Designing a minibinder against a bacterial response regulator

The target is a response regulator transcription factor from bacteria.

Target sequence, possibly a single domain of the protein: MKRILIVTQHADNFSKLAMGLSAEKANDIIWVNSVAAARSAAFSLLDLIIIDENLEGRSGLSIAKDMIRVNALAQLALVSELSPEEFHEAAEGLGVLAKLPPHPDEKDAERLLNALMALS

Starting binder sequence: MNLEDLTEEDLEEFELYFIPKELLTRLAEVMREAEELEEETEEELEERARRIQEIYEEIRRKKGFESYDEFLESYFRYKRLRLEFYRRRR

Predicted structure:
Amino acid sequence: MKRILIVTQHADNFSKLAMGLSAEKANDIIWVNSVAAARSAAFSLLDLIIIDENLEGRSGLSIAKDMIRVNALAQLALVSELSPEEFHEAAEGLGVLAKLPPHPDEKDAERLLNALMALS
Amino acid sequence: MNLEDLTEEDLEEFELYFIPKELLTRLAEVMREAEELEEETEEELEERARRIQEIYEEIRRKKGFESYDEFLESYFRYKRLRLEFYRRRR
Repeated sequence: MKRILIVTQHADNFSKLAMGLSAEKANDIIWVNSVAAARSAAFSLLDLIIIDENLEGRSGLSIAKDMIRVNALAQLALVSELSPEEFHEAAEGLGVLAKLPPHPDEKDAERLLNALMALS
Repeated sequence: MNLEDLTEEDLEEFELYFIPKELLTRLAEVMREAEELEEETEEELEERARRIQEIYEEIRRKKGFESYDEFLESYFRYKRLRLEFYRRRR
């Protein structure tokens, strides 16, 4: 069972991703829609934290930097429209598992789960 | 460090070097306590958060880092290297 936190005020954009992540019925998806709630949830055992590109006027990258100070165990996936090269430079030092498109889908979910299992 | 020369065994040892397995287990156990509490109060959350931060501080001290930020930078460099190793094998 994987415990997955999704940080967004636009949950509708993540419905396909969430369905794909729940395909193996043991996975638990936790939704939060504020930075404060994300921080509180990050003190829990989490396998993956998925952060929208923006929330409450902050970039997902900025929020990710806060989250890793709370939870060093969880993997990160960030929504970004940056090119792969631009994202790699911007996310350097965060240990991000994956970049996600703005409307991630079941294929994105499969890639995330495969990467999580490969890291064991 | 040359990532192409690292084995999975080398990376596993590198990971253990940065965060001792005992401390990872303790950290996971404290974090898992949230699953046993259906309704954690703010006071209970703050206490558990403090216990988690104490474990991070113990890691910092044992590894000889001068600050928590220095520890994080080292640890996330290791995580990035492990991801690069994984991506090259796929």

None of these binders was made or assayed, and all structures and binding effects are predictions.

1. What does R32K, in the binder's second helix, do to the starting design? It is predicted to be tolerated, with no real change in rank. Lysine, long and positively charged like arginine, keeps the contact with target L45. Elsewhere, binder R87 loses its hydrogen bond to the backbone of target L97 at no apparent cost. The starting design remains the incumbent.

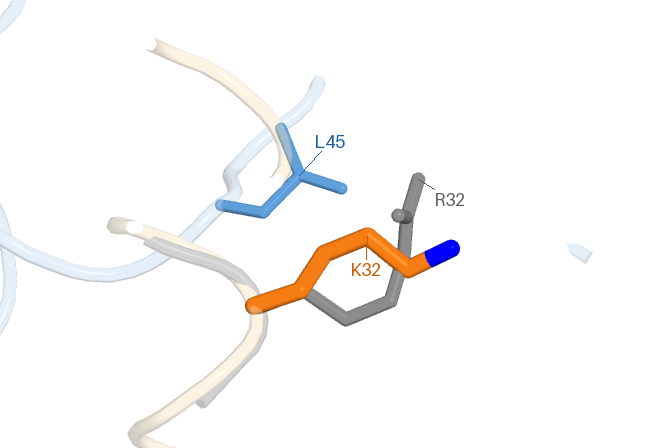
R32K beside target L45, with the old side chain in gray, the new one in orange and the target in blue. In every panel, a dashed line is a polar contact in that particular model; a bond that most other predictions lack is treated as absent in the text.

2. How does M31A+Y75M+Y86V, spanning the second and fourth helices, fare? It ranks far lower and is discarded. In the incumbent, binder M31 nestles among target S44, L45, N71 and L73, binder Y75 meets target A72, and binder Y86 covers target A115 and A118. The variant cannot be placed reliably on the target. Losing so much side-chain bulk is a plausible cause, but no single mutation can be blamed.

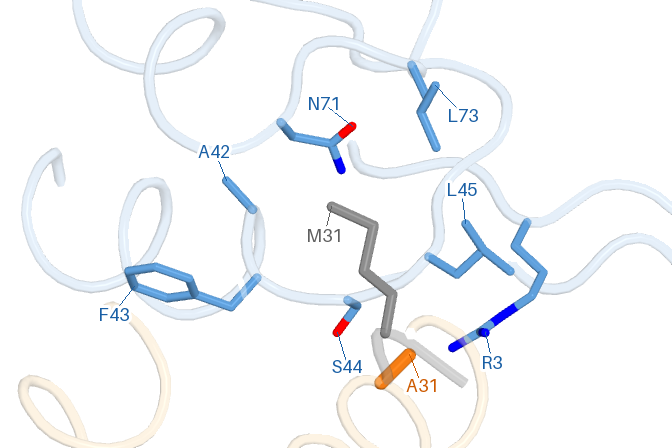
M31A, with target F43, S44, L45, N71 and L73 among the residues drawn.

3. What happens when A28Q lengthens a side chain in the second helix? The result is a large predicted gain, and this design becomes the incumbent. Alanine only grazes target L45 and L73, whereas glutamine rests against L45. Binder L24 also gains contact with target L73, and binder K79 hydrogen-bonds to that residue's backbone. The longer side chain may help seat the helix on this nonpolar patch.

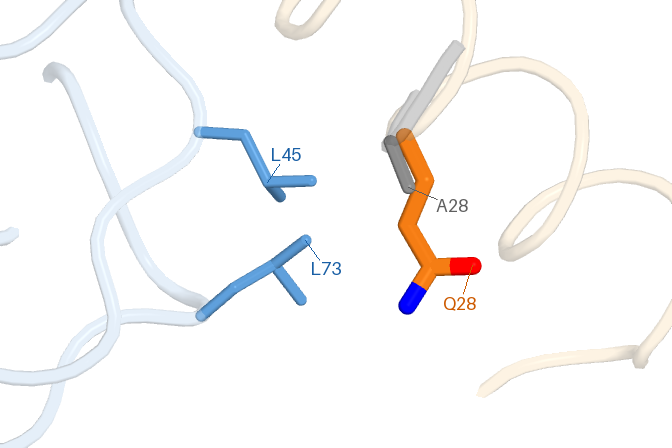
A28Q next to target L45 and L73.

4. What comes of Y56Q+D69N+L72S, in the third and fourth helices? It is predicted to impair binding severely and is dropped. In the incumbent, binder Y56 lies against target V70 and A72 and hydrogen-bonds to their backbone, binder D69 forms a salt bridge with target R69, and binder L72 touches target I68. No trustworthy pose emerges for the variant, perhaps because a ring, a charge and a nonpolar contact disappear together.

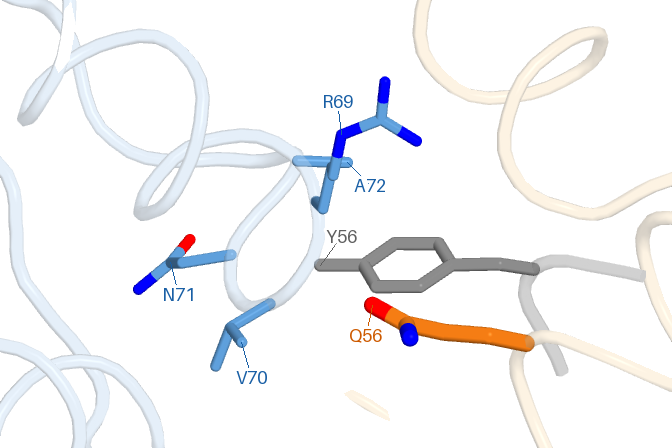
Y56Q with target R69, V70, N71 and A72.

5. Does it matter if M31L exchanges one nonpolar residue for another in the second helix? Yes, the variant ranks far lower, so methionine stays. Leucine keeps the contacts with target S44 and L45 and the main-chain hydrogen bond to the latter, but trades target N71 for F43. Binder Q28 also loses target L45. Flexible, unbranched methionine probably fits here in a way that branched leucine cannot.

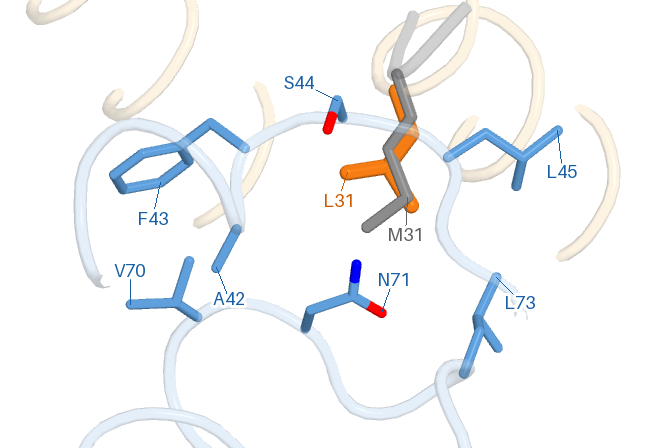
M31L amid target F43, S44, L45, N71 and L73.

6. Where does F76Q+R87L, in the fourth helix and the loop after it, rank? Higher, and both mutations are carried forward. Binder F76 touches target I68, A72, L94 and G95; glutamine keeps I68 and L94 and hydrogen-bonds to the backbone of A72. Binder R87 has no lasting partner, and leucine only brushes target A118. Binder Y68 also gains a bond to the backbone of target R69. Glutamine's new bond may help, though this step does not separate the mutations.

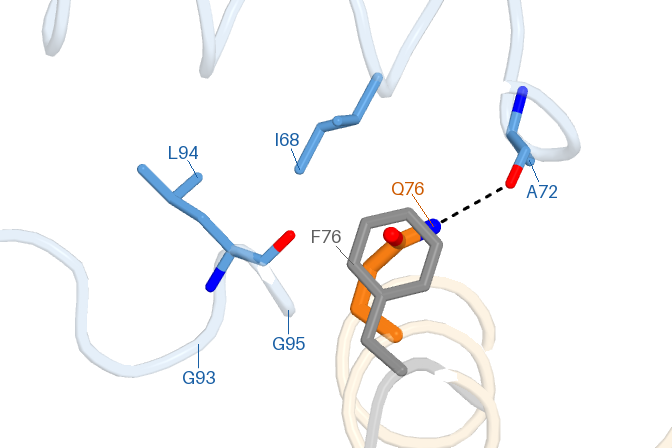
F76Q near target I68, A72, G93, L94 and G95.

7. What is the effect of Q28V+M31H+E35Q, all in the second helix? It is a predicted loss, and the incumbent stands. Valine still touches target L45, while histidine keeps methionine's partners and adds a hydrogen bond to the backbone of target F43. However, binder Q35 cannot form the salt bridge to target R3, and binder R48 loses its own bond to target F43. These losses may outweigh the additions, but each mutation's share is unknown.

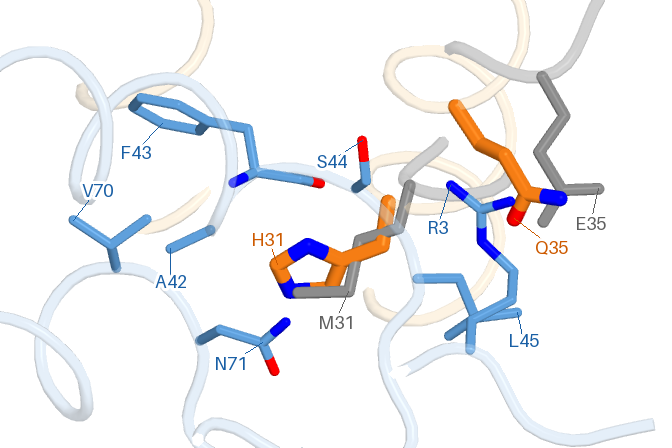
M31H and E35Q with target R3, F43, S44, L45 and N71.

8. How does the design respond when L27A shortens a side chain in the second helix? The mutation is predicted to be highly damaging and is not kept. Leucine leans on target L73, whereas alanine makes no lasting contact. Binder Q28 picks up target L73 and binder M31 picks up target F43, yet neither compensates, suggesting that the leucine pairing is an important hydrophobic anchor.

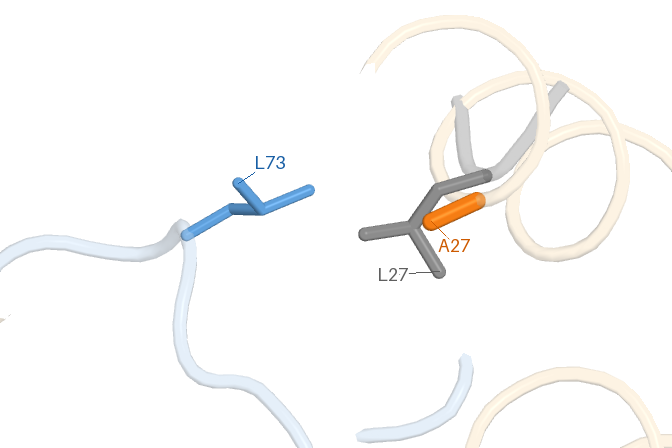
L27A opposite target L73.

9. What if Y68F removes a hydroxyl from the fourth helix? This is predicted to improve binding and joins the incumbent. The ring still lies against target R69, although the hydrogen bond to its backbone is gone, and binder L72 gains contact with target A72. The hydroxyl's bond may not repay the cost of taking a polar group out of water.

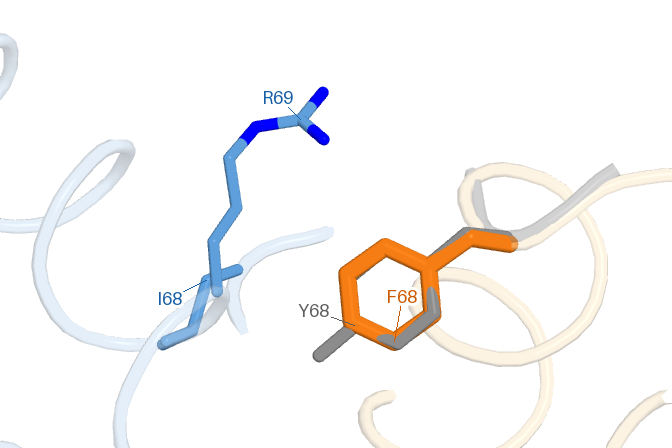
Y68F alongside target I68 and R69.

10. How does E46D+R48E, in the third helix, compare? It ranks far lower and is rejected. Binder position 46 has no persistent target contact with either side chain. Binder R48 lies against target F43 and donates a hydrogen bond to its backbone, whereas glutamate hardly reaches it. Binder Q28 and A34 also lose target L45 and S44, respectively. The charge reversal is the likelier cause, although it is not tried alone.

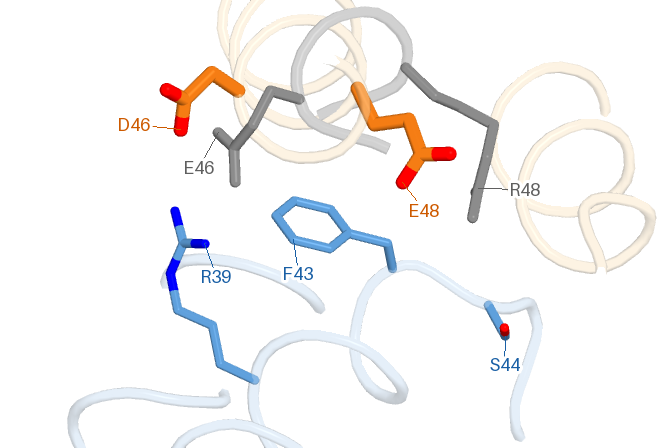
R48E and E46D with target R39, F43 and S44.

11. Does R82K, late in the fourth helix, move the ranking? Hardly at all, so the incumbent keeps arginine. Lysine preserves the contact with target L119 but lacks the hydrogen bond to its backbone, which suggests that this bond contributes little.

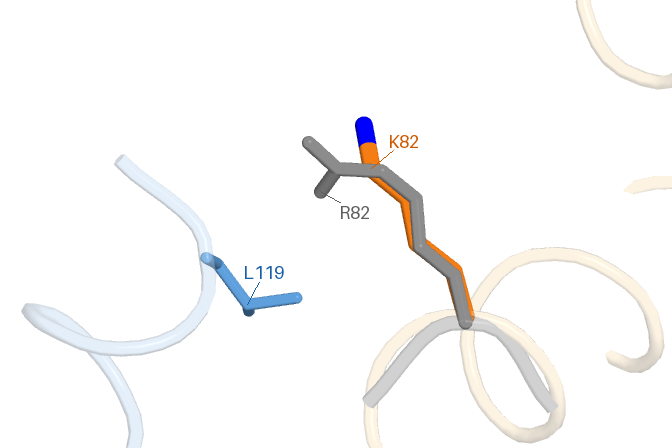
R82K beside target L119.

12. What follows when L83Q puts a polar group in the fourth helix? The predicted effect is neutral, and the incumbent is unchanged. Leucine touches target L97, A115 and L119. Glutamine gives up A115 but hydrogen-bonds to target Q75 and the backbone of target G95, while binder L87 takes over the A115 contact. The polar gains may simply balance the loss of nonpolar burial.

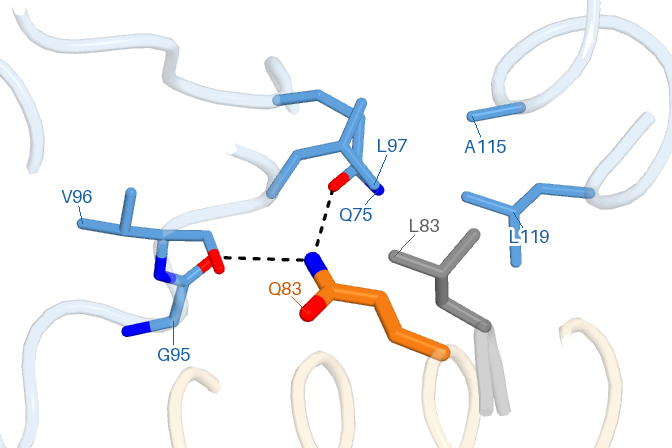
L83Q among target Q75, G95, L97, A115 and L119.

13. What does L27N+L72R+L83F, in the second and fourth helices, bring? A large predicted loss, so it is set aside. The binder shifts on the target. Its R72 hydrogen-bonds to the backbone of target A72, A74, L94 and G95, and its F83 moves to target M117 and A118. Meanwhile binder N27 scarcely meets target L73, and binder M31 loses its main-chain bond to target L45. The new bonds apparently cannot make up for the disturbed anchors.

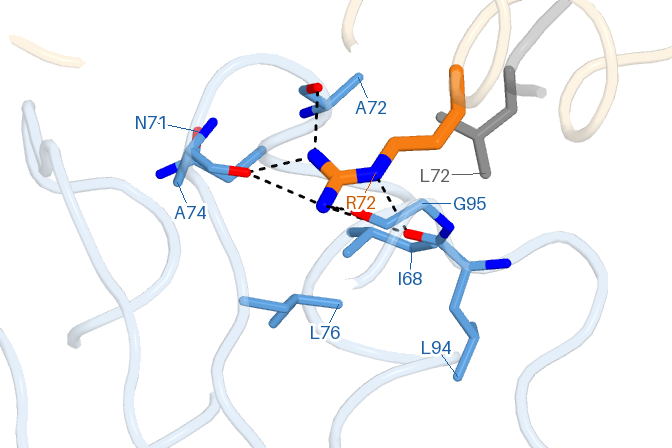
L72R with target I68, A72, A74, L76, L94 and G95, the old binder superimposed on the new pose.

14. How does A49K, in the third helix, turn out? It is predicted to impair binding, and alanine is retained. Either side chain touches target F43, but with lysine the binder's own L45 loses target S40 and F43, and binder Q53 loses its bond to the backbone of target R69. The larger residue may crowd its neighbors off the target.

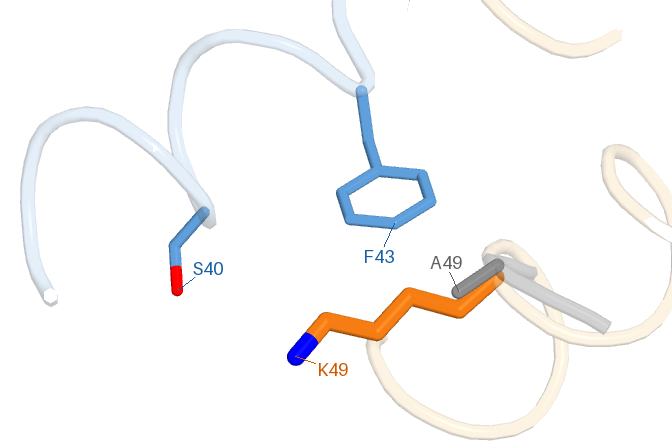
A49K near target S40 and F43.

15. What about L24K+Q53Y+L83Q, spread over the second, third and fourth helices? The combination is predicted to be advantageous and becomes the incumbent. Lysine retains leucine's contact with target L73. Tyrosine keeps the bond to the backbone of target R69 and adds contact with target F43, while binder Q83 again bonds to target Q75 and G95. Since L83Q alone is neutral, the gain probably involves the other mutations, perhaps through the added aromatic contact.

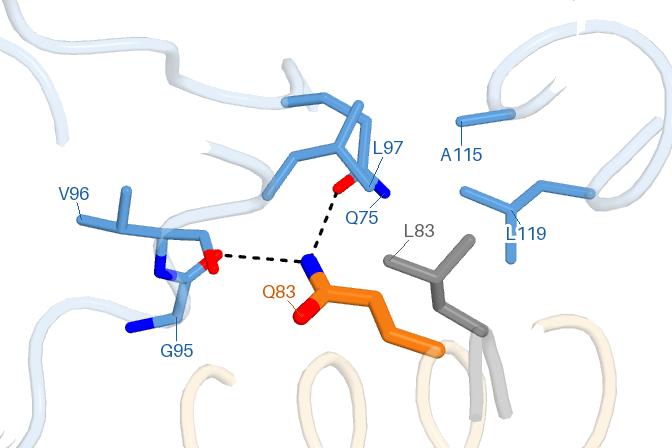
L83Q with target Q75, G95, V96, L97, A115 and L119.

16. Which way does A34P, in the second helix, take the design? It ranks lower and is not adopted. Alanine sits against target S44, whereas proline meets target R3 and I30. The main-chain bond to target L45 passes from binder M31 to R32, and binder E33 forms a salt bridge with target R3. Proline lacks the amide hydrogen that a helix relies on, so it may distort this segment.

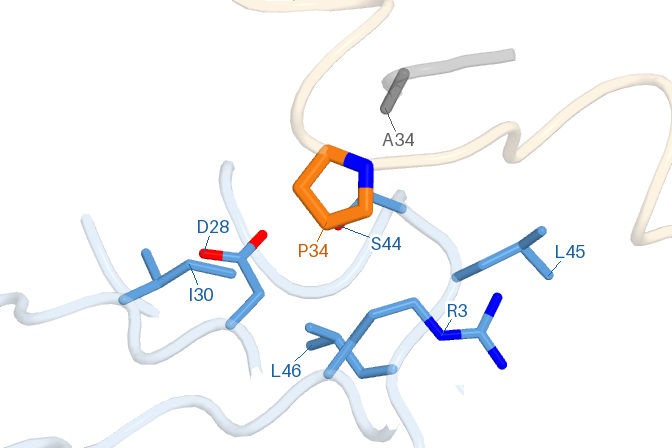
A34P with target R3, I30, S44 and L45, the old binder overlaid on the new pose.

17. What results from I52L+D69Q, in the third and fourth helices? A predicted loss, which leaves the incumbent in place. Leucine touches target F43 as isoleucine does, but glutamine replaces the salt bridge to target R69 with a hydrogen bond. Binder M31 also loses target F43, and binder Y56 no longer rests on target V70. The missing charge, the altered branching or both could be responsible.

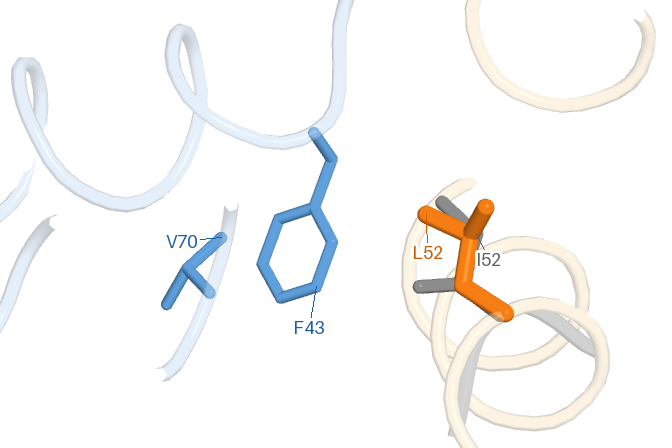
I52L next to target F43 and V70.

18. What happens when Q28D+R82E adds acidic residues to the second and fourth helices? The pair is predicted to be severely damaging and is discarded. In the incumbent, binder Q28 touches target L45 and L73, and binder R82 touches target L119 and bonds to its backbone. The variant has no dependable pose, so its contacts cannot explain the result. Carboxylates plausibly suit these leucine patches poorly.

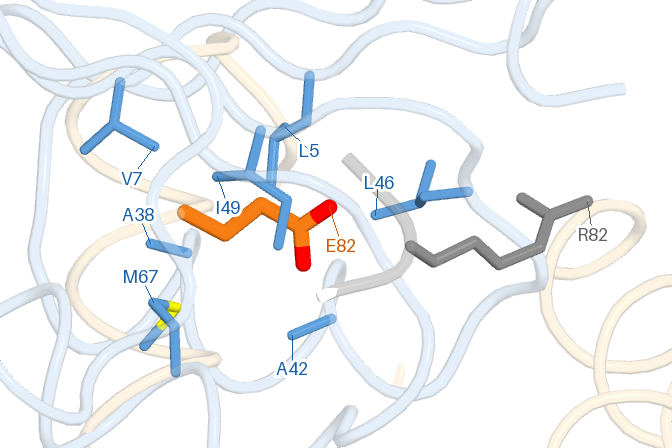
R82E with target residues including L5, V7, A42, L46 and M67, the variant superimposed on the earlier design's pose.

19. How does R82K behave in the present incumbent? It is again predicted to be tolerated, with no clear gain, and arginine stays. This time lysine keeps both the contact with target L119 and the bond to its backbone. Either long, basic side chain seems to serve.

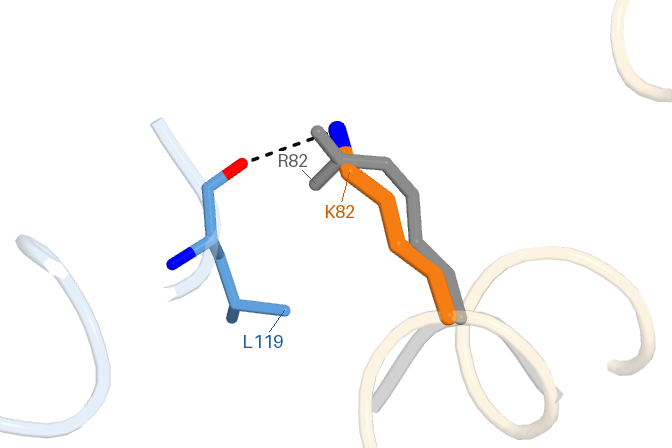
R82K shown with target L119.

The best design is the incumbent from step 15, carrying L24K+A28Q+Q53Y+Y68F+F76Q+L83Q+R87L. It ranks far higher than the start, and its interface is predicted with confidence.

Final binder sequence: MNLEDLTEEDLEEFELYFIPKELKTRLQEVMREAEELEEETEEELEERARRIYEIYEEIRRKKGFESFDEFLESYQRYKRLRQEFYLRRR

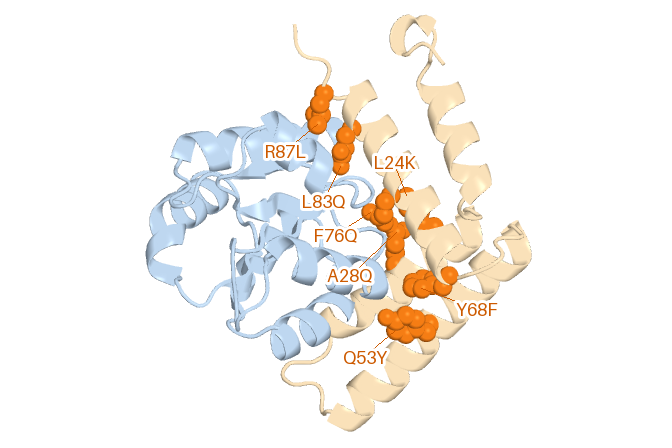
The final complex, with the target in pale blue, the binder in pale orange and the side chains that differ from the start as orange spheres.

The predictions favor a binder whose second helix fits closely against target S44, L45 and L73. Single mutations give the clearest support to leucine at binder position 27, glutamine over alanine at 28, methionine at 31 and alanine over proline at 34. Around target F43, they favor a small alanine at binder position 49, with less direct support for a basic R48 and an aromatic Y53. Against target R69, phenylalanine is preferred to tyrosine at binder position 68.

Polar contacts complete the modelled interface: binder E35 and D69 pair with target R3 and R69, and binder Y56, Q76 and K79 bond to the target backbone around A72, though none is tested alone. There is more freedom near target L119, where binder position 82 accepts arginine or lysine and 83 accepts leucine or glutamine.

The predictions argue against shrinking binder L27, replacing M31, enlarging A49 or putting proline at 34. Combined mutations also caution against acids at binder positions 28, 48 and 82, and against neutralizing the salt bridges. Added hydrogen bonds do not by themselves ensure a predicted gain, least of all when they come at the expense of the hydrophobic anchors.